# Shaping a minibinder against a ricin B lectin domain

The surface this binder covers has two adjoining parts: a cluster of strands and loops, rich in small and polar side chains, and a largely greasy helix near the end of the chain. It belongs to a ricin B lectin domain-containing protein from Pseudomonadota, and our binder has 66 residues in four helices. Every structure and binding effect here is computed, not measured.

Target sequence: MSTQQKIIQWQLNTSFAIGVPDQISGSPLVLSKISGGRNAIWDVDLAKNVILLTASGNTLAIDFANGQAGNQVPLVLSPYNGTPTPTQQWSFLIKGGYITSLANTSLVIDVKSRVATDGQPIWGYTFNGSPAQQWKAYDPFAALALIENEAAEPA

Starting binder: SDDDDDDFLRRFNALANGSGDPLQVIAVDPVIALRYLKFLLAQEGGLTPERAARIRRLIRRLERQL

In silico complex, binder last:
Amino acid sequence: MSTQQKIIQWQLNTSFAIGVPDQISGSPLVLSKISGGRNAIWDVDLAKNVILLTASGNTLAIDFANGQAGNQVPLVLSPYNGTPTPTQQWSFLIKGGYITSLANTSLVIDVKSRVATDGQPIWGYTFNGSPAQQWKAYDPFAALALIENEAAEPA
Amino acid sequence: SDDDDDDFLRRFNALANGSGDPLQVIAVDPVIALRYLKFLLAQEGGLTPERAARIRRLIRRLERQL
């Protein structure tokens, strides 16, 4: 079990995160309002550079549609067997604040048309440094432990 | 509203990053906190039993208050 489970929050509008409507191969990545019911927790594996859907039991990874990295190519879930393909590999470190494709380091995860709407498509897009391409991954479970410990009823 | 969700998430993110007051995150807006906890619980395919149990305890506590 990985301890790197994250919500990947959009910095242009922090009510939204990366999510999926379905837990199946080919399901598109969409902008997802947090608490809106979509699966939006990801296991970020920094050793393999993959981003896995936690709800899939880490069997589905963020990929380019049809396994082909390109500008304006939709991002989707694809099967992950423990060895990533190049288009399943992403870095949070090459460009701080951006999620960069290791198949083509000019491409980052971007929100199509920069529209803050639940269900808005997410795609690979040429890096331009805008807030629409900026993401922050955080561990929601560390905060919950703190909340429970502080708010605990007296024993 | 979207503004209330943004306020909650800012407080929650600050706590996750080591600042803020844990008591203020849930107590200020328990309805939004409850929706968020239920969202986290819905991710159950990847939750550890310990994390799921904590989320359920927090949900029960908030529901008793509402």

Each candidate is made from the running best and compared with it.

## F39R

Up, down or flat: where does F39R send predicted binding? Sharply down. The binder's F39, in helix 3, rests against the target's I34, S35 and A40. With arginine, the model cannot place the binder reliably. A flexible, charged chain is probably a poor substitute for a flat, nonpolar ring here.

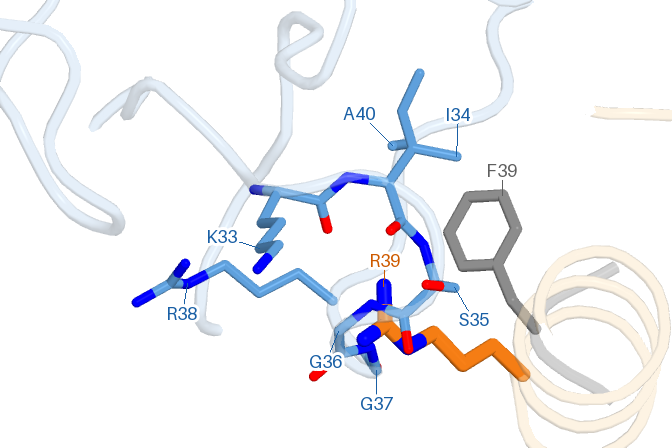
F39R, overlaid on the earlier pose near target I34, S35 and A40, with the old side chain gray, the new one orange and target residues blue. Each close-up shows one of several predicted models, with close polar atoms joined by dashes; the description keeps to bonds found in a majority of the models.

## Y36R

True or false: Y36R boosts predicted affinity? False; it falls steeply. One turn away in helix 3, the binder's Y36 covers the target's I7 and I34. The arginine candidate has no trustworthy pose, but isoleucines offer a charge nothing in return for the water it must shed.

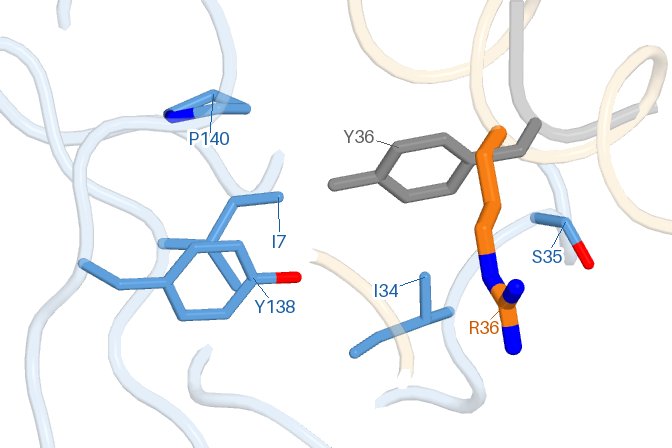
Y36R, overlaid on the earlier pose near target I7 and I34.

## F39E

What does F39E do to the modelled strength of the complex? It weakens it greatly. The ring against target I34, S35 and A40 is gone again, and the pose is again uncertain. Since both charges fare badly, the lost nonpolar surface likely matters more than the sign.

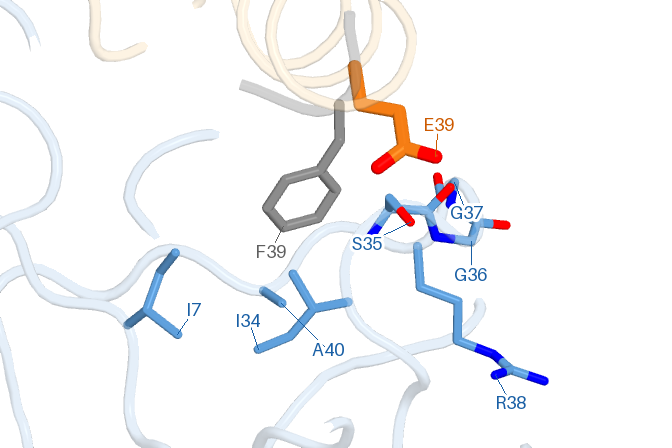
F39E, overlaid on the earlier pose near target I34, S35 and A40.

## D5E and L40F

Do D5E and L40F together weaken or strengthen the predicted grip? They weaken it. The binder's D5, in helix 1, only grazes target S15, while L40, in helix 3, lies against target P140 and L144. Phenylalanine may crowd that spot, but with two replacements and no dependable pose, we cannot assign blame.

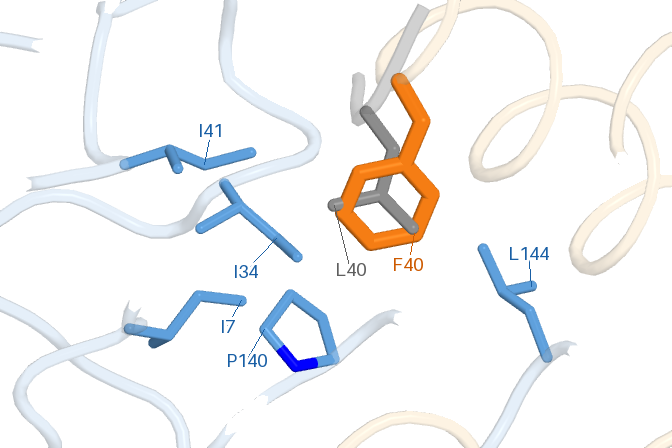
L40F near target P140 and L144.

## I26Y

What consequence does I26Y have for computed binding? It becomes much weaker. The binder's I26, in helix 2, meets I147 on the target's helix, a compact hydrocarbon pairing. Tyrosine may be too bulky there, though the model settles on no pose that could show it.

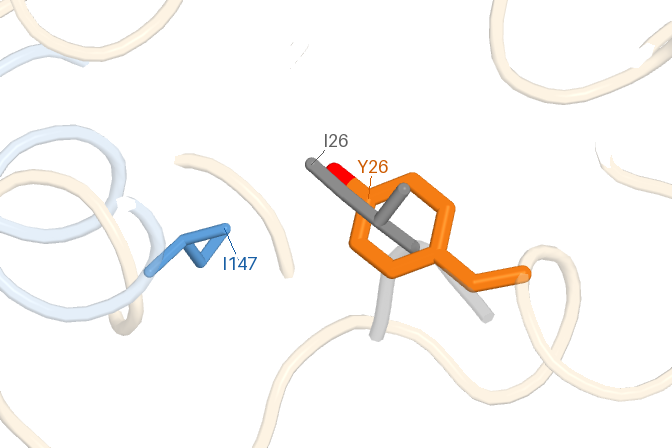
I26Y, overlaid on the earlier pose near target I147.

## L40Q

Does L40Q move predicted binding up, down or nowhere? Far down. Glutamine is about leucine's size but brings a polar amide to the binder's contact with target P140 and L144. The resulting placement is unreliable; together with the earlier phenylalanine candidate, this tentatively suggests a need for a medium-sized, greasy side chain.

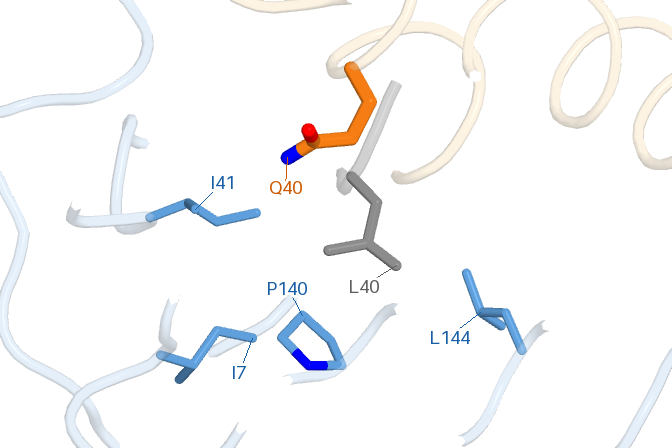
L40Q, overlaid on the earlier pose near target P140 and L144.

## G45Y

True or false: G45Y raises the expected affinity? True, it goes up. The binder's G45, in the loop after helix 3, merely brushes target T54 and A55, whereas tyrosine reaches Q23 and A55. The pose also shifts: binder F8 gains target S35 and F12 gains T14 and S15, while binder L9, N13 and L40 lose their packing against target I34, Y138 and L144, respectively. The benefit could come from the ring, the reseating or both. This candidate becomes the running best.

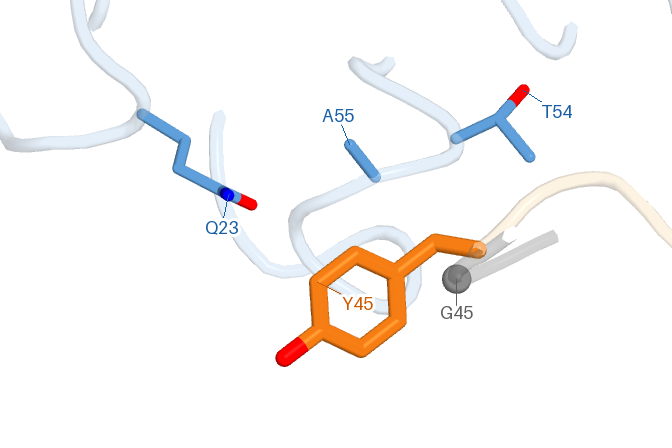
G45Y near target Q23, T54 and A55.

## V28R and G46A

What do V28R and G46A do to the complex's predicted strength? They increase it greatly. In helix 2, binder V28 hardly reaches target E150, and arginine makes no lasting contact with the target. In the loop, G46 skims target Q5, T54 and F141, while alanine settles against I41 and T54. Elsewhere, binder N13 gains packing on the target's own N13 and a hydrogen bond to the T14 backbone, and binder A16 meets T14.

The added methyl may fill a gap and stiffen the loop, but neither replacement is tested alone. Both carry forward.

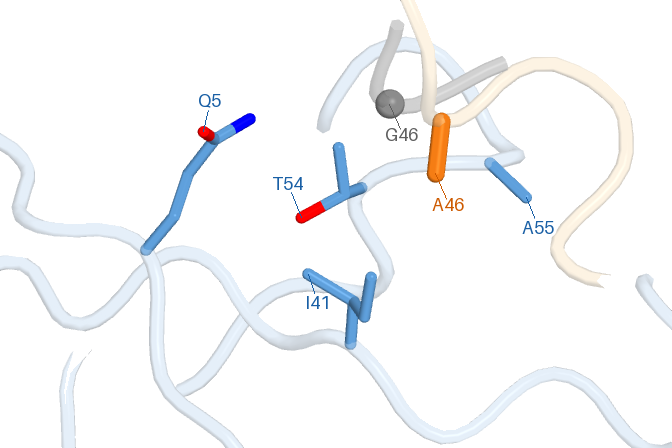
G46A near target I41 and T54.

## L58F

Would you say L58F loosens or tightens the modelled grip? It loosens it. In helix 4, binder L58 lies against target L144 and E148, and phenylalanine keeps those partners. Binder L23 even gains target L146, so the contacts do not explain the decline.

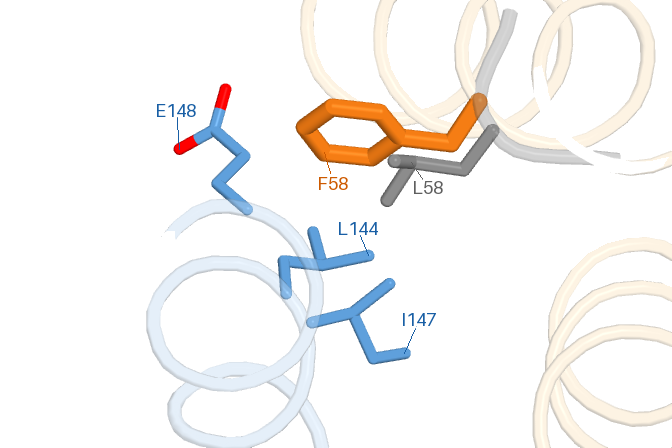
L58F near target L144, I147 and E148.

## F39Y

What follows for predicted binding from F39Y? It becomes weaker. Binder F39 now touches target I7, I34 and S35; tyrosine trades I7 for G36. Despite some new packing by binder residues 40, 45 and 46, helix 1 suffers: D5 loses its salt bridge to target K33 and hydrogen bond to S35, and F8 leaves I34. Like the charged replacements, this one adds polarity, which the site seems to resist.

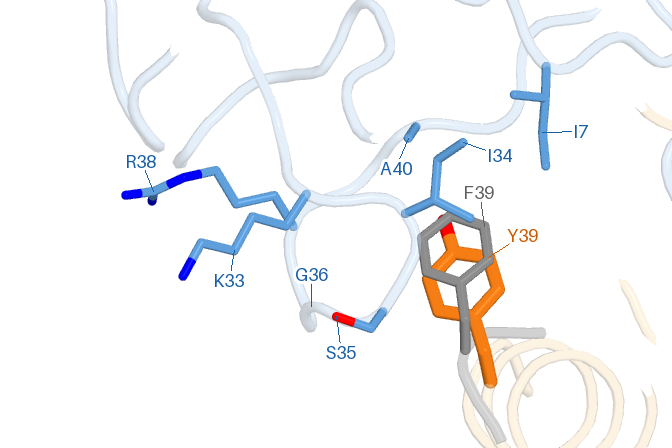
F39Y near target I7, I34, S35 and G36.

## I55L

Up, down or flat for computed binding with I55L? Down. Either side chain at this helix 4 position touches target L144, and binder L40 gains target P140. The contacts leave the loss unexplained, though moving a branch point could alter how the binder's helices fit together.

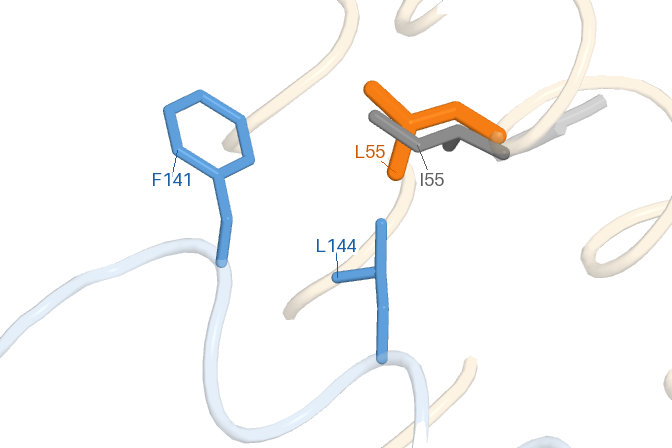
I55L near target F141 and L144.

## F8M

True or false: F8M improves predicted affinity? False; it drops. The binder's F8, in helix 1, lies on target I34 and S35, while methionine holds no stable contact. Binder D6 gains a salt bridge to target K33, and A27 replaces I26 against target I147, but these apparently cannot make up for the broad, rigid ring.

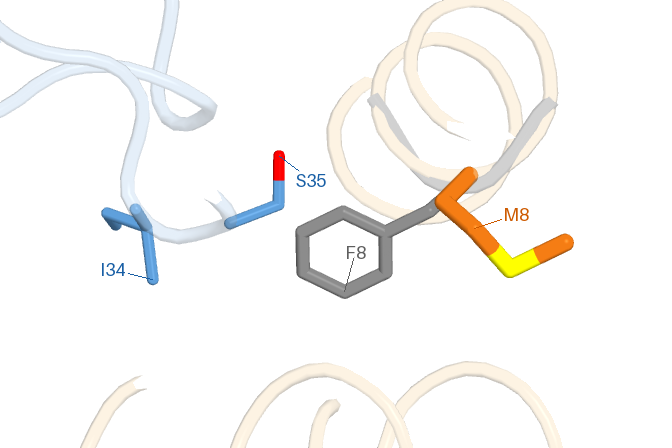
F8M near target I34 and S35.

## L58Y

What does L58Y do to the expected strength of the complex? It weakens it. Tyrosine keeps target E148 but exchanges L144 for A151. Helix 1 also rearranges, with binder D5 losing its hydrogen bond to target S35 and L9 moving from S15 to F16. Both aromatic replacements trail leucine, suggesting that a ring fits poorly here.

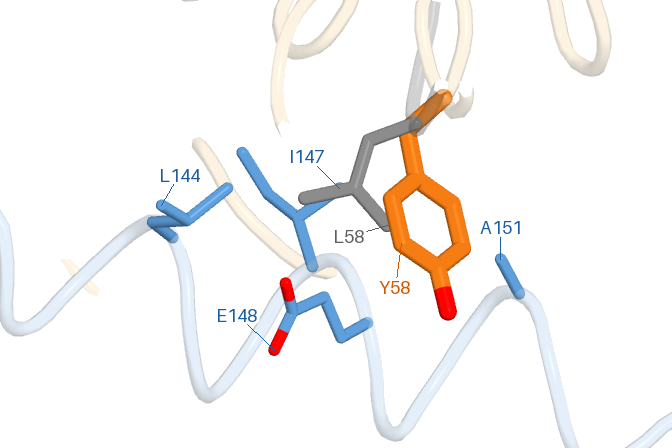
L58Y near target L144, E148 and A151.

## R51Q

Is the predicted grip weaker or stronger with R51Q? Stronger. Binder R51, in helix 4, hydrogen-bonds to target Q5 and leans on F141. Glutamine gives up the bond but keeps F141, and binder A46 gains target A55. Perhaps a shorter, neutral side chain lets the neighbouring loop sit closer. This is the new running best.

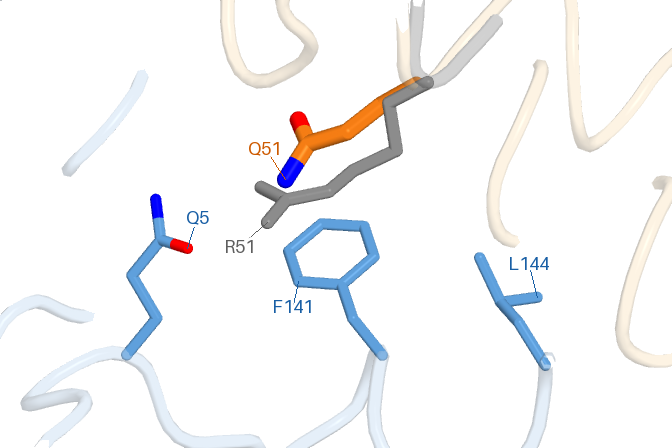
R51Q near target Q5 and F141.

## A42K

How does modelled binding respond to A42K? It weakens. Binder A42, in helix 3, sits just at the edge of target G36 and G37. Lysine touches G37 and hydrogen-bonds to the S35 backbone, while binder F12 loses target S15. The new bond may not repay the cost of pinning down a long, well-hydrated side chain.

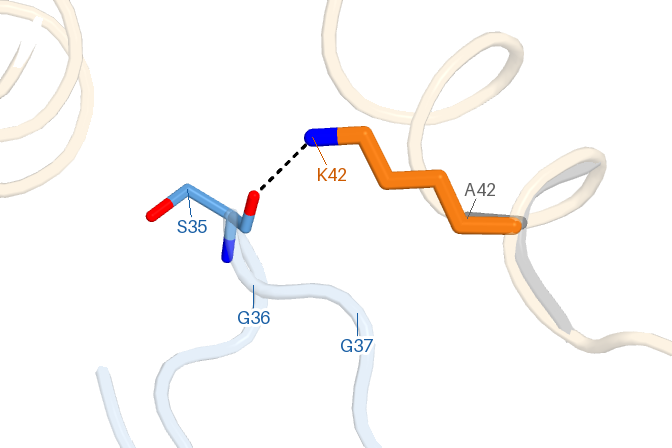
A42K near target S35, G36 and G37.

## L23V

Up, down or flat: what is the prediction for L23V? Up. Binder L23, in helix 2, now rests on target A142 and A143; valine keeps both and adds Y138. Binder I26 moves from target I147 to A143, and A16 loses T14. The smaller side chain plausibly lets helix 2 nestle closer, and it joins the running best.

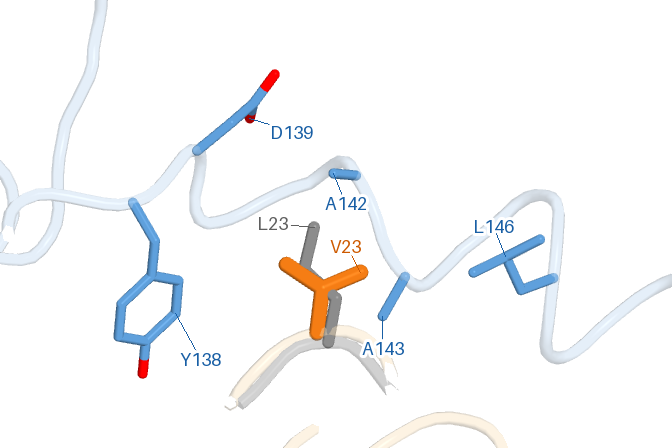
L23V near target Y138, A142 and A143.

## N13Y

True or false: N13Y lifts computed affinity? False; it plunges. The binder's N13, in helix 1, touches the target's N13 and hydrogen-bonds to both the backbone and side chain of T14. Tyrosine keeps only the packing. A short amide evidently reaches partners that a long ring cannot.

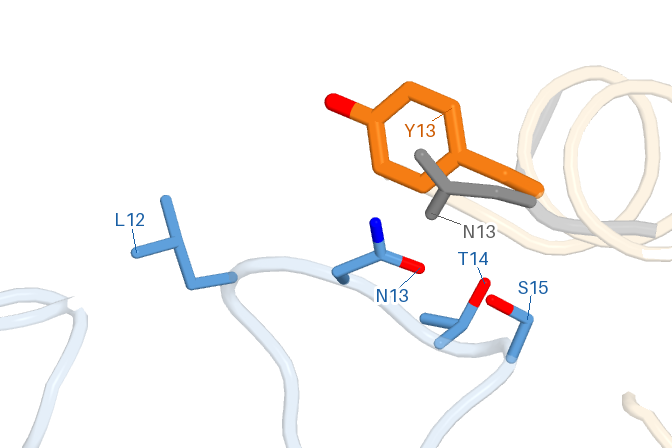
N13Y near target N13 and T14.

## L62E

What does L62E do to the predicted strength of the complex? Nothing notable. Leucine and glutamate alike only graze target I147 from helix 4. Binder R61 gains packing and a backbone hydrogen bond there, while L58 loses that contact. This peripheral position seems to tolerate a charge, but the running best stays unchanged.

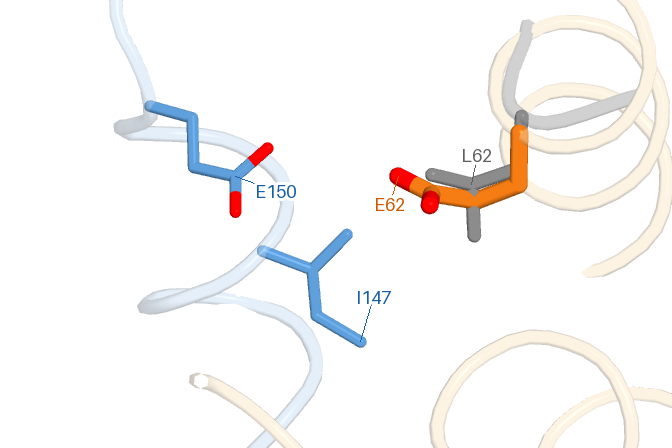
L62E near target I147 and E150.

## What this target wants

The overall best carries L23V, V28R, G45Y, G46A and R51Q. It is predicted to bind far better than the start, with a confidently modelled interface.

Final binder: SDDDDDDFLRRFNALANGSGDPVQVIARDPVIALRYLKFLLAQEYALTPEQAARIRRLIRRLERQL

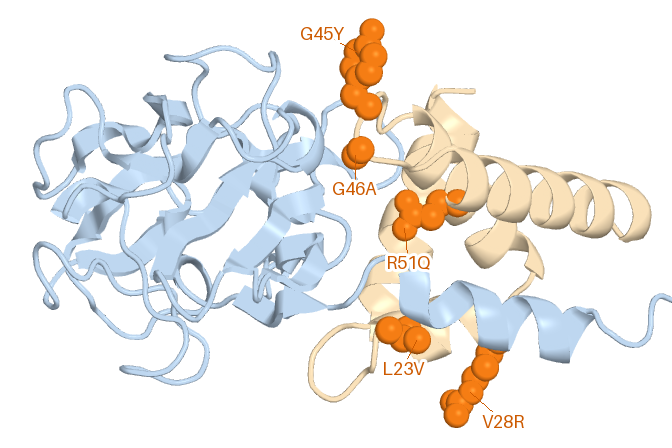
The final complex, with the target pale blue, the binder pale orange and side chains that differ from the start as orange spheres.

Around the target's I7, I34 and S35, the predictions favor aromatic binder residues: F8, Y36 and F39. Beside them, they favor short polar side chains, with N13 bonding to target T14 and D5 pairing with target K33.

Along the target's helix from F141 to I147, they favor aliphatic side chains of modest size: V23, I26, L40, I55 and L58, with neutral Q51 against F141. In the binder's loop, they favor Y45 near target A55 and A46 against I41 and T54, although A46 shares its credit with R28.

They disfavor charge at binder positions 36 and 39, even a hydroxyl at 39, an amide at 40, lysine at 42 and rings at 13, 26 and 58. Above all, the predictions favor a close fit over a new hydrogen bond that comes at the expense of packing.